Biochemist: The target is an RNA polymerase sigma factor 70 region 4 type 2 domain-containing protein from Actinomycetota: MDVRADEDEFVAFVGDVEPRLRRALVALRGADRGRDAAAEALAWAWEHWAEVRRMQNPAGYLYRVGQSRSRARRIRLLPARAEAAPPDSIDLVRALRTLTERQRTAVVLVHGCGWSYDDVAEALEVSKSSVGTHVQRGLERLRDELGEEQA

The starting binder is: DDDDDDDIILSKLKDLFILLNQDLNQLVKARNREEFERIMREIQKLLRIFISLKKIAKDSDNEEIKEIIFEIESVLDFVKVIYNLMRYFRFR

A model of the two together, with the target as the first chain:
């Protein structure tokens, strides 16, 4: 039924989801691949709107759709212009690279992007308990790599 | 006349893009809370300038202007993520 009602509902959905999805994919995939992945996920969401409108965690699911279609092998946060850094320099992007992909994704989504554990569990295809473990282990690793705050 | 306006806007957006990337590079290397907050204050000033330039450019059909705006928005998305992460576990 109701192409117009579906369009209105989809527009509202996009208004809520697009900024969240885009920010996450840009952060984890880089600017070009991240924005392409977000656009492809939302196009897919329109084509499958009957399914997407019934999902419990559509942002997490659409993250997977975008991730699958753009195929990034490792996190590529937008480059810091931090070459030739002294050995004792601390660089968040380098520290994030020491995490496993699941730890990095969980930490970035939860604490960088403000995603709920439910949405992240959907994005990673794991339980909420596993999200908690990935976040905790990721944060422990980051603290080890970054060391103490300099005064 | 219109072409001159687009050239001015594009030049300002390119300068802004350069400054934002310089600030992002410093942000990921911030040594302490004071430095981190100083860099964020500069980024917020650049954001206000960017918002003004977007309003001026909203009717432009210039593809270079559209592309540089999108690139700046991507940098700002990344800055938001870095800010949240650094505040959470480094400079609480």
């Amino acid at each position: 039924m109701d192409v117009r009602a579906d369009e209105d509902e989809f527009v509202a959905f996009v208004g809520d989801v697009e900024p969240r999805l885009r920010r996450a994919l840009v952060a984890l995939r880089g600017a070009d691949r991240g924005r392409d992945a977000a656009a492809e996920a939302l196009a897919w969401a329109w084509e499958h709107w009957a399914e997407v409108r019934r999902m419990q965690n559509p942002a997490g699911y659409l993250y997977r759709v975008g991730q699958s279609r753009s195929r990034a092998r490792r996190i590529r946060l937008l480059p810091a212009r931090a070459e030739a850094a002294p050995p004792d320099s601390i660089d968040l992007v380098r520290a994030l690279r020491t995490l496993t992909e699941r730890q990095r994704t969980a930490v970035v989504l939860v604490h960088g992007c403000g995603w709920s554990y439910d949405d992240v569990a959907e994005a990673l295809e794991v339980s909420k308990s596993s999200v908690g473990t990935h976040v905790q282990r990721g944060l422990e690793r980051l603290r080890d790599e970054l060391g103490e705050e300099q005064a | 006349d219109d072409d001159d306006d687009d050239d001015i806007i594009l030049s300002k957006l390119k300068d802004l893009f350069i400054l934002l990337n310089q600030d992002l590079n410093q942000l990921v290397k911030a040594r302490n809370r004071e430095e981190f907050e100083r860099i964020m204050r500069e980024i917020q000033k650049l954001l206000r300038i960017f918002i003004s330039l977007k309003k001026i450019a909203k009717d432009s059909d210039n593809e270079e202007i559209k592309e540089i705006i999108f690139e700046i928005e991507s940098v700002l998305d990344f800055v938001k993520v870095i800010y949240n992460l650094m505040r959470y576990f480094r400079f609480r």

All structures and outcomes here are predictions, untested by experiment.

The first candidate changes the binder's V to L at position 28 and R to Q at position 90. What happens?

Structural biologist: V28, in helix 1, makes a backbone-to-backbone hydrogen bond with the target's L92, and R90, in helix 3, rests against target I90. The candidate ranks worse. L28 loses that bond and Q90 finds no steady partner; either could be responsible.

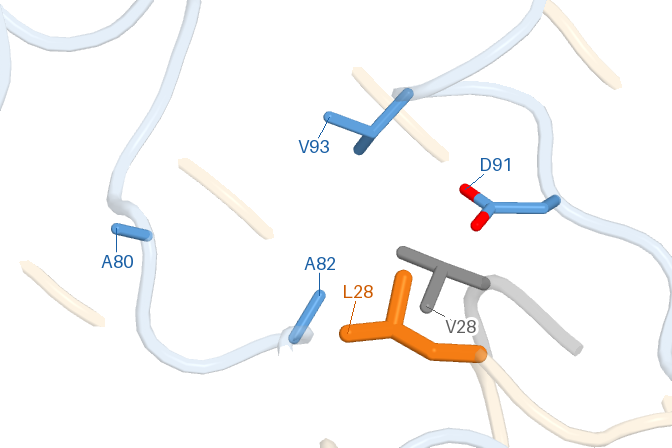
V to L at position 28 near target D91 and V93, with the old side chain gray, the new orange and the target blue. Here and below, any dashes link polar atoms that lie close in one sampled model; the discussion ignores those that don't recur across predictions.

Biochemist: What about K to R at position 80 with L to Y at position 85?

Structural biologist: In helix 3, K80 touches the target's R23, while L85 nestles among its L92, V107, V108, H111 and G112. The modelled interface deteriorates sharply, with no reliable binding pose. Tyrosine may be too bulky for that largely nonpolar pocket, though neither mutation is tested alone.

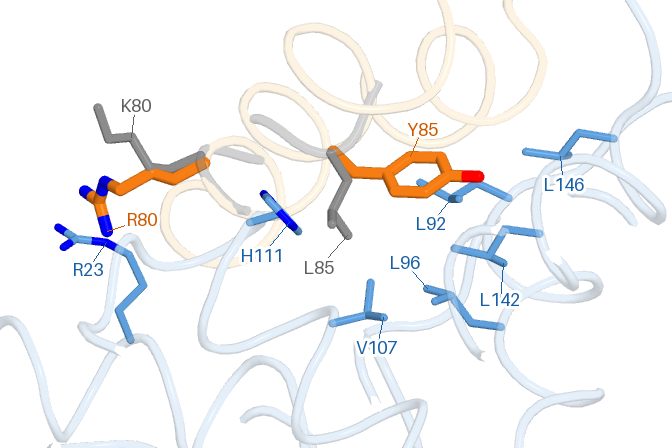
Mutations at 80 and 85, overlaid on the baseline pose, with target R23, L92, V107 and H111.

Biochemist: And F to V at position 89?

Structural biologist: F89, in helix 3, contacts the target's L92, L142 and L146. The mutation is expected to enhance affinity and enters the baseline. V89 keeps only L142, but binder V28 gains target V93, and binder E71 pairs with target R35. A smaller side chain may let the binder settle more comfortably.

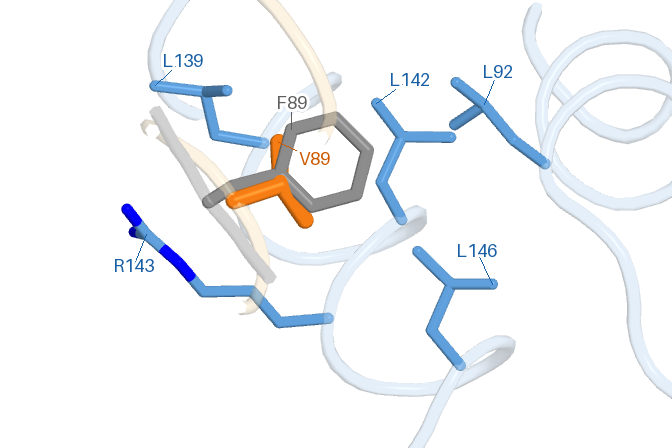
F to V at position 89, with target L92, L142 and L146.

Biochemist: How do V to G at position 28 and K to S at position 29 fare?

Structural biologist: Besides its backbone bond, V28 now touches the target's D91 and V93; K29 also lies against D91. This ranks better, and both mutations carry forward. G28 retains the bond, S29 hydrogen-bonds to the target's D91 backbone, and binder N25 reaches target I90, although the E71 salt bridge goes. Small residues probably let the backbones fit closely.

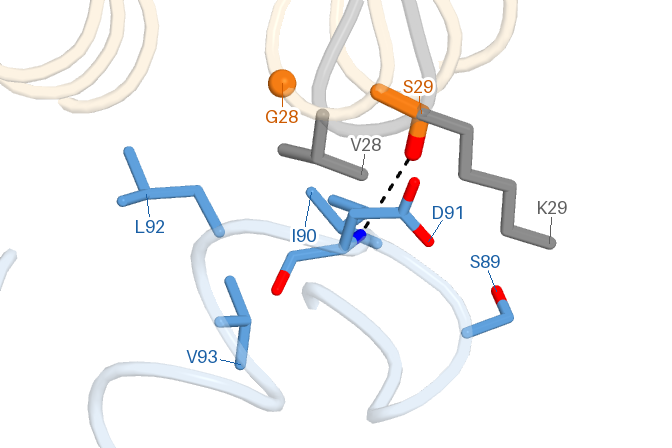
Mutations at 28 and 29 beside target S89 through V93.

Biochemist: Next, D to E at position 77 and F to N at position 91?

Structural biologist: D77, in helix 3, forms salt bridges with the target's R22 and R23; F91, in the terminal loop, leans on target E149. This is expected to be a much weaker binder. E77 keeps the bridges, but N91 has no lasting contact and binder R90 leaves target L146. Either the lost ring or the longer acid could be at fault.

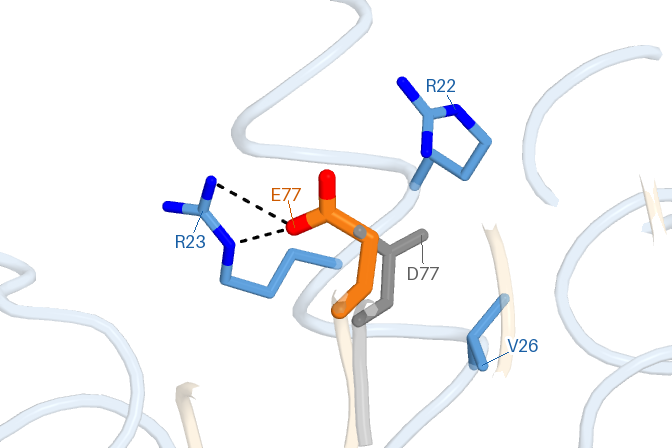
D to E at position 77, with target R22 and R23.

Biochemist: What follows from L to N at position 85 and R to G at position 90?

Structural biologist: L85 fills its pocket, and R90 touches the target's L146 and hydrogen-bonds to its backbone. The candidate ranks far worse, and no dependable pose emerges. Asparagine plausibly suits the greasy pocket poorly, while glycine may loosen the helix.

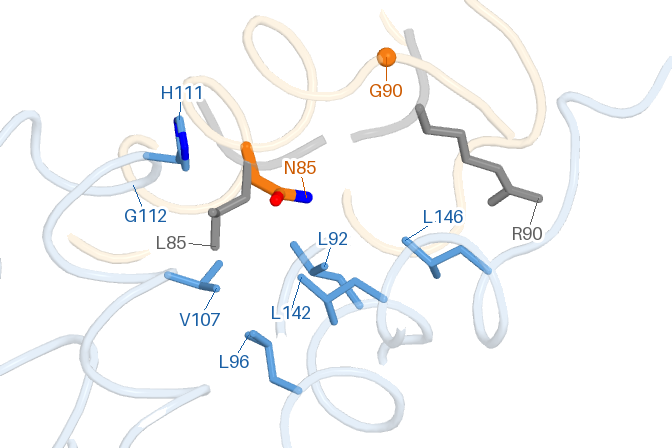
Mutations at 85 and 90, overlaid on the baseline pose, with target L92, V107, H111 and L146.

Biochemist: Suppose we take E to A at position 71 and D to N at position 77?

Structural biologist: E71, in helix 3, grazes the target's R35, and D77 pairs with its R22 and R23. Together these are expected to reduce affinity. N77 hydrogen-bonds to the R23 backbone, but the salt bridges vanish, as does binder S74's hydrogen bond to target R35. Removing acids opposite arginines likely costs attraction.

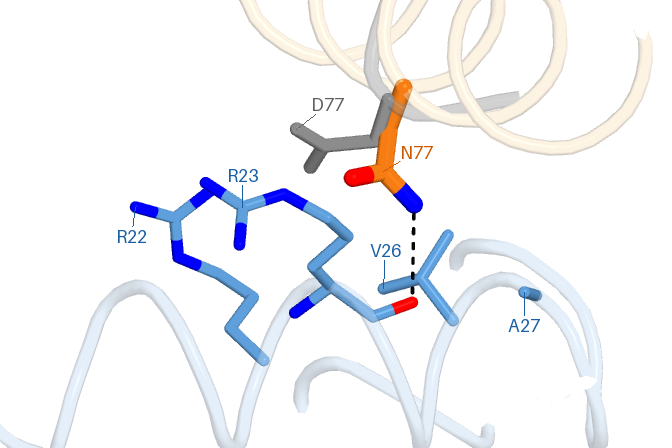
D to N at position 77, with target R22 and R23.

Biochemist: And E to Q at position 73?

Structural biologist: E73, in helix 3, has no regular target partner. The ranking is essentially unchanged, so the baseline stays. Q73 reaches target R22 while binder S74 loses its bond to target R35, perhaps an even trade.

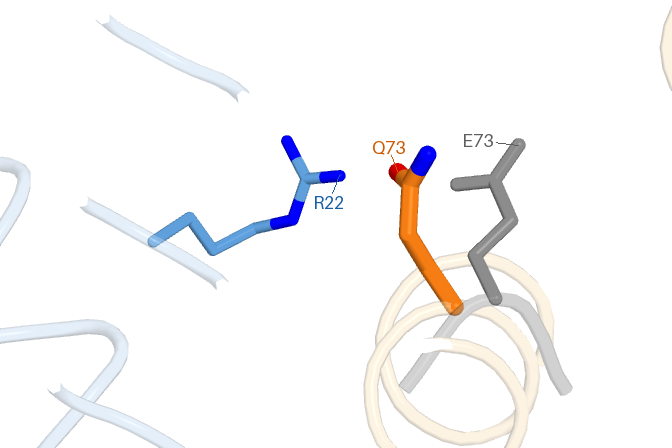
E to Q at position 73, with target R22.

Biochemist: What of G to A at position 28 with F to H at position 78?

Structural biologist: G28 bonds to the target's L92 backbone, and F78, in helix 3, sits against its A27 and P86. The result is inferior by the score. A28 preserves the bond, but H78 only skims A27, suggesting that a polar ring suits this nonpolar surface poorly. Alanine may contribute too.

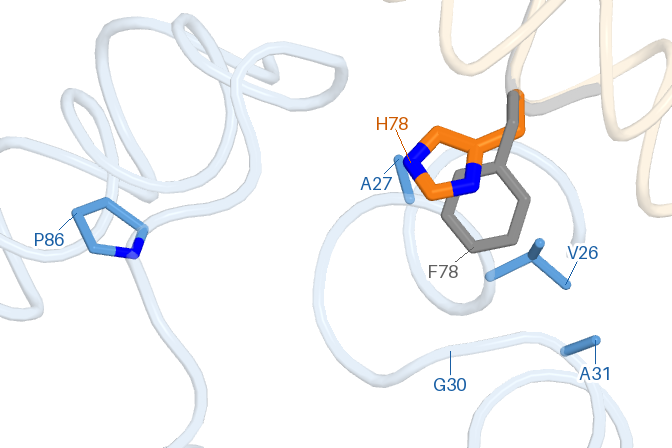
F to H at position 78, with target V26, A27 and P86.

Biochemist: How about F to L at position 78 and I to T at position 82?

Structural biologist: F78 has those same partners, and I82, one turn along, touches the target's L92. The modelled interface improves, and both join the baseline. L78 lies against target V26 and A27, T82 keeps L92, and binder R31 and R90 gain salt bridges with target D91. The smaller pair may allow closer seating.

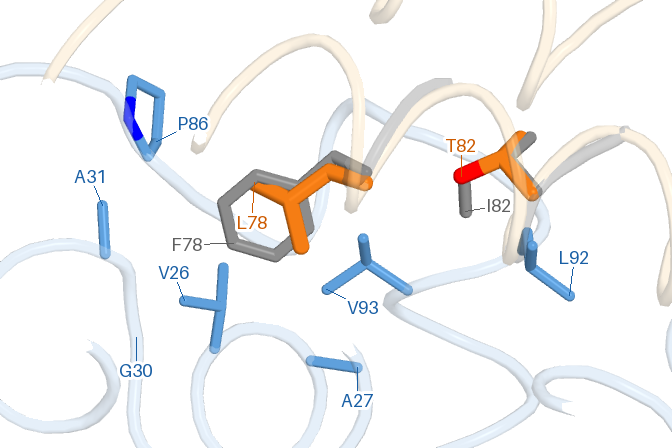
Mutations at 78 and 82, with target V26, A27 and L92.

Biochemist: Then R to K at position 31 and R to K at position 33?

Structural biologist: R31, in a loop, pairs with target D91; R33, in helix 2, has no consistent contact. Predicted affinity holds level, and neither is kept. K31 merely brushes the target's Q150 and A151, and K33 stays free, so that bridge seems dispensable.

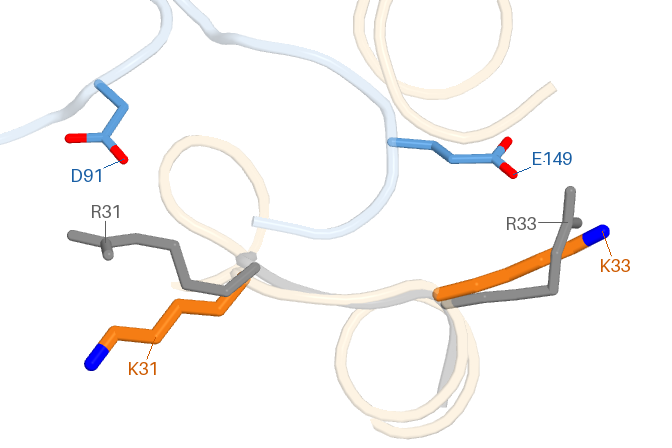
Mutations at 31 and 33, with target D91 and E149.

Biochemist: What do I to D at position 18 and F to G at position 70 do?

Structural biologist: I18, in helix 1, has no stable target contact, while F70, in helix 3, rests on target R35. The candidate ranks about level, leaving the baseline intact. D18 remains unengaged, G70 hardly meets R35, and the binder's R31 bridge disappears. The ring appears peripheral.

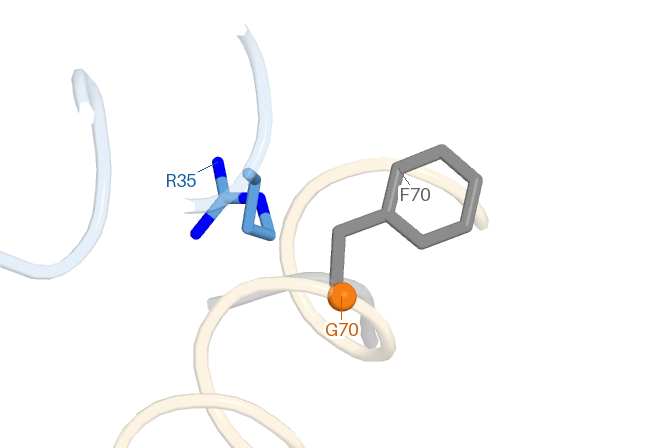
F to G at position 70, with target R35.

Biochemist: And E to D at position 67 with Y to R at position 88?

Structural biologist: In helix 3, E67 bridges to the target's R35 near its like-charged D32, and Y88 lies on its H111 and L139. They are comparable to the baseline by the score and aren't adopted. D67 disengages, shedding both attraction and repulsion. R88 keeps tyrosine's partners, probably through its long aliphatic stem, and gains a backbone hydrogen bond with target R143, whose charge it repels.

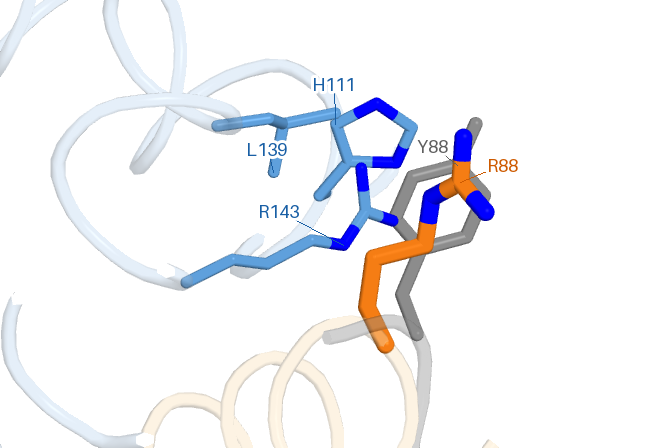
Y to R at position 88, with target H111, L139 and R143.

Biochemist: What happens with S to F at position 29 and K to R at position 80?

Structural biologist: S29 hydrogen-bonds to the target's D91 backbone, and K80 touches its R23. A weaker binder is expected. F29 still touches D91, but the hydrogen bond goes, along with the binder's R31 and R90 bridges, while R80 puts positive charge close to target R23. Crowding and repulsion are both plausible.

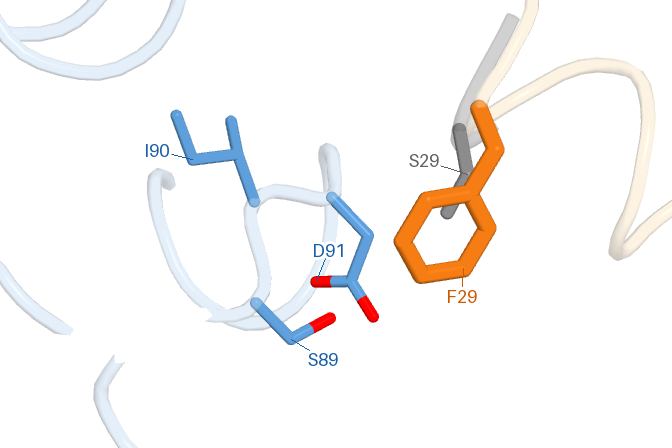
S to F at position 29, with target S89, I90 and D91.

Biochemist: And R to N at position 92?

Structural biologist: The binder's terminal R92 lies near the target's like-charged R143. The ranking barely moves, and the baseline stands. N92 has no steady contact, so that repulsion probably matters little.

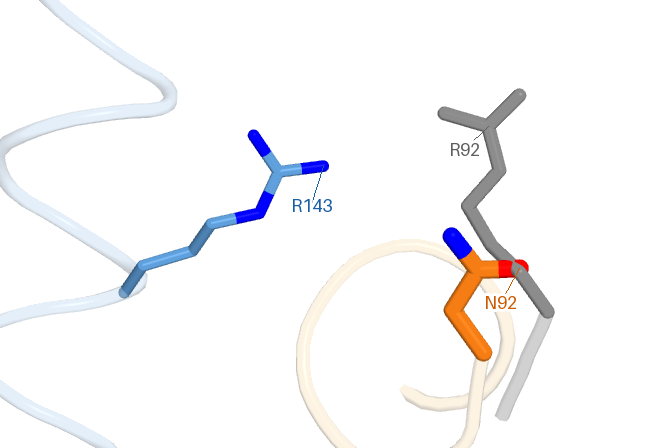
R to N at position 92, with target R143.

Biochemist: Which design is best overall, and what does this target want?

Structural biologist: The best carries G28, S29, L78, T82 and V89, and ranks far better than the start: DDDDDDDIILSKLKDLFILLNQDLNQLGSARNREEFERIMREIQKLLRIFISLKKIAKDSDNEEIKEIIFEIESVLDLVKVTYNLMRYVRFR

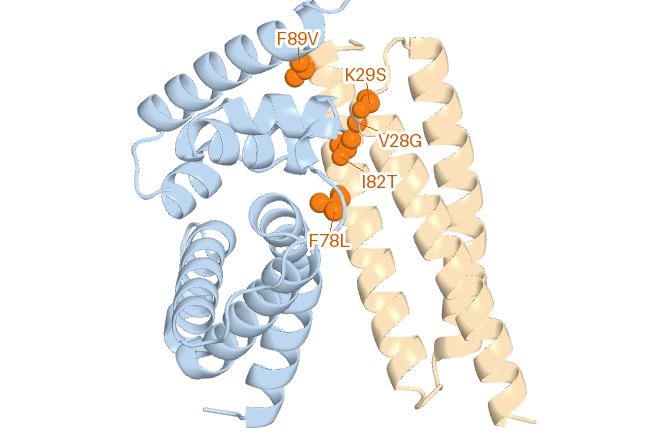
The final complex, with the target pale blue, the binder pale orange and the changed side chains as orange spheres.

The predictions favor a binder whose helix 3 offers moderately sized nonpolar side chains: L85 in the pocket around the target's L92, V107 and H111, L78 and V81 against its A27, and V89 against its L142. They also favor D77 facing the target's R22 and R23, and small residues at binder positions 28 and 29 that hydrogen-bond to the target's D91 and L92 backbone. Binder positions 31, 67, 70, 73, 88 and 92 appear more tolerant.

Mostly on the evidence of paired mutations, they disfavor tyrosine or asparagine at binder position 85, histidine at 78, bulk at 28 or 29, arginine at 80, and replacing D77, R90 or F91.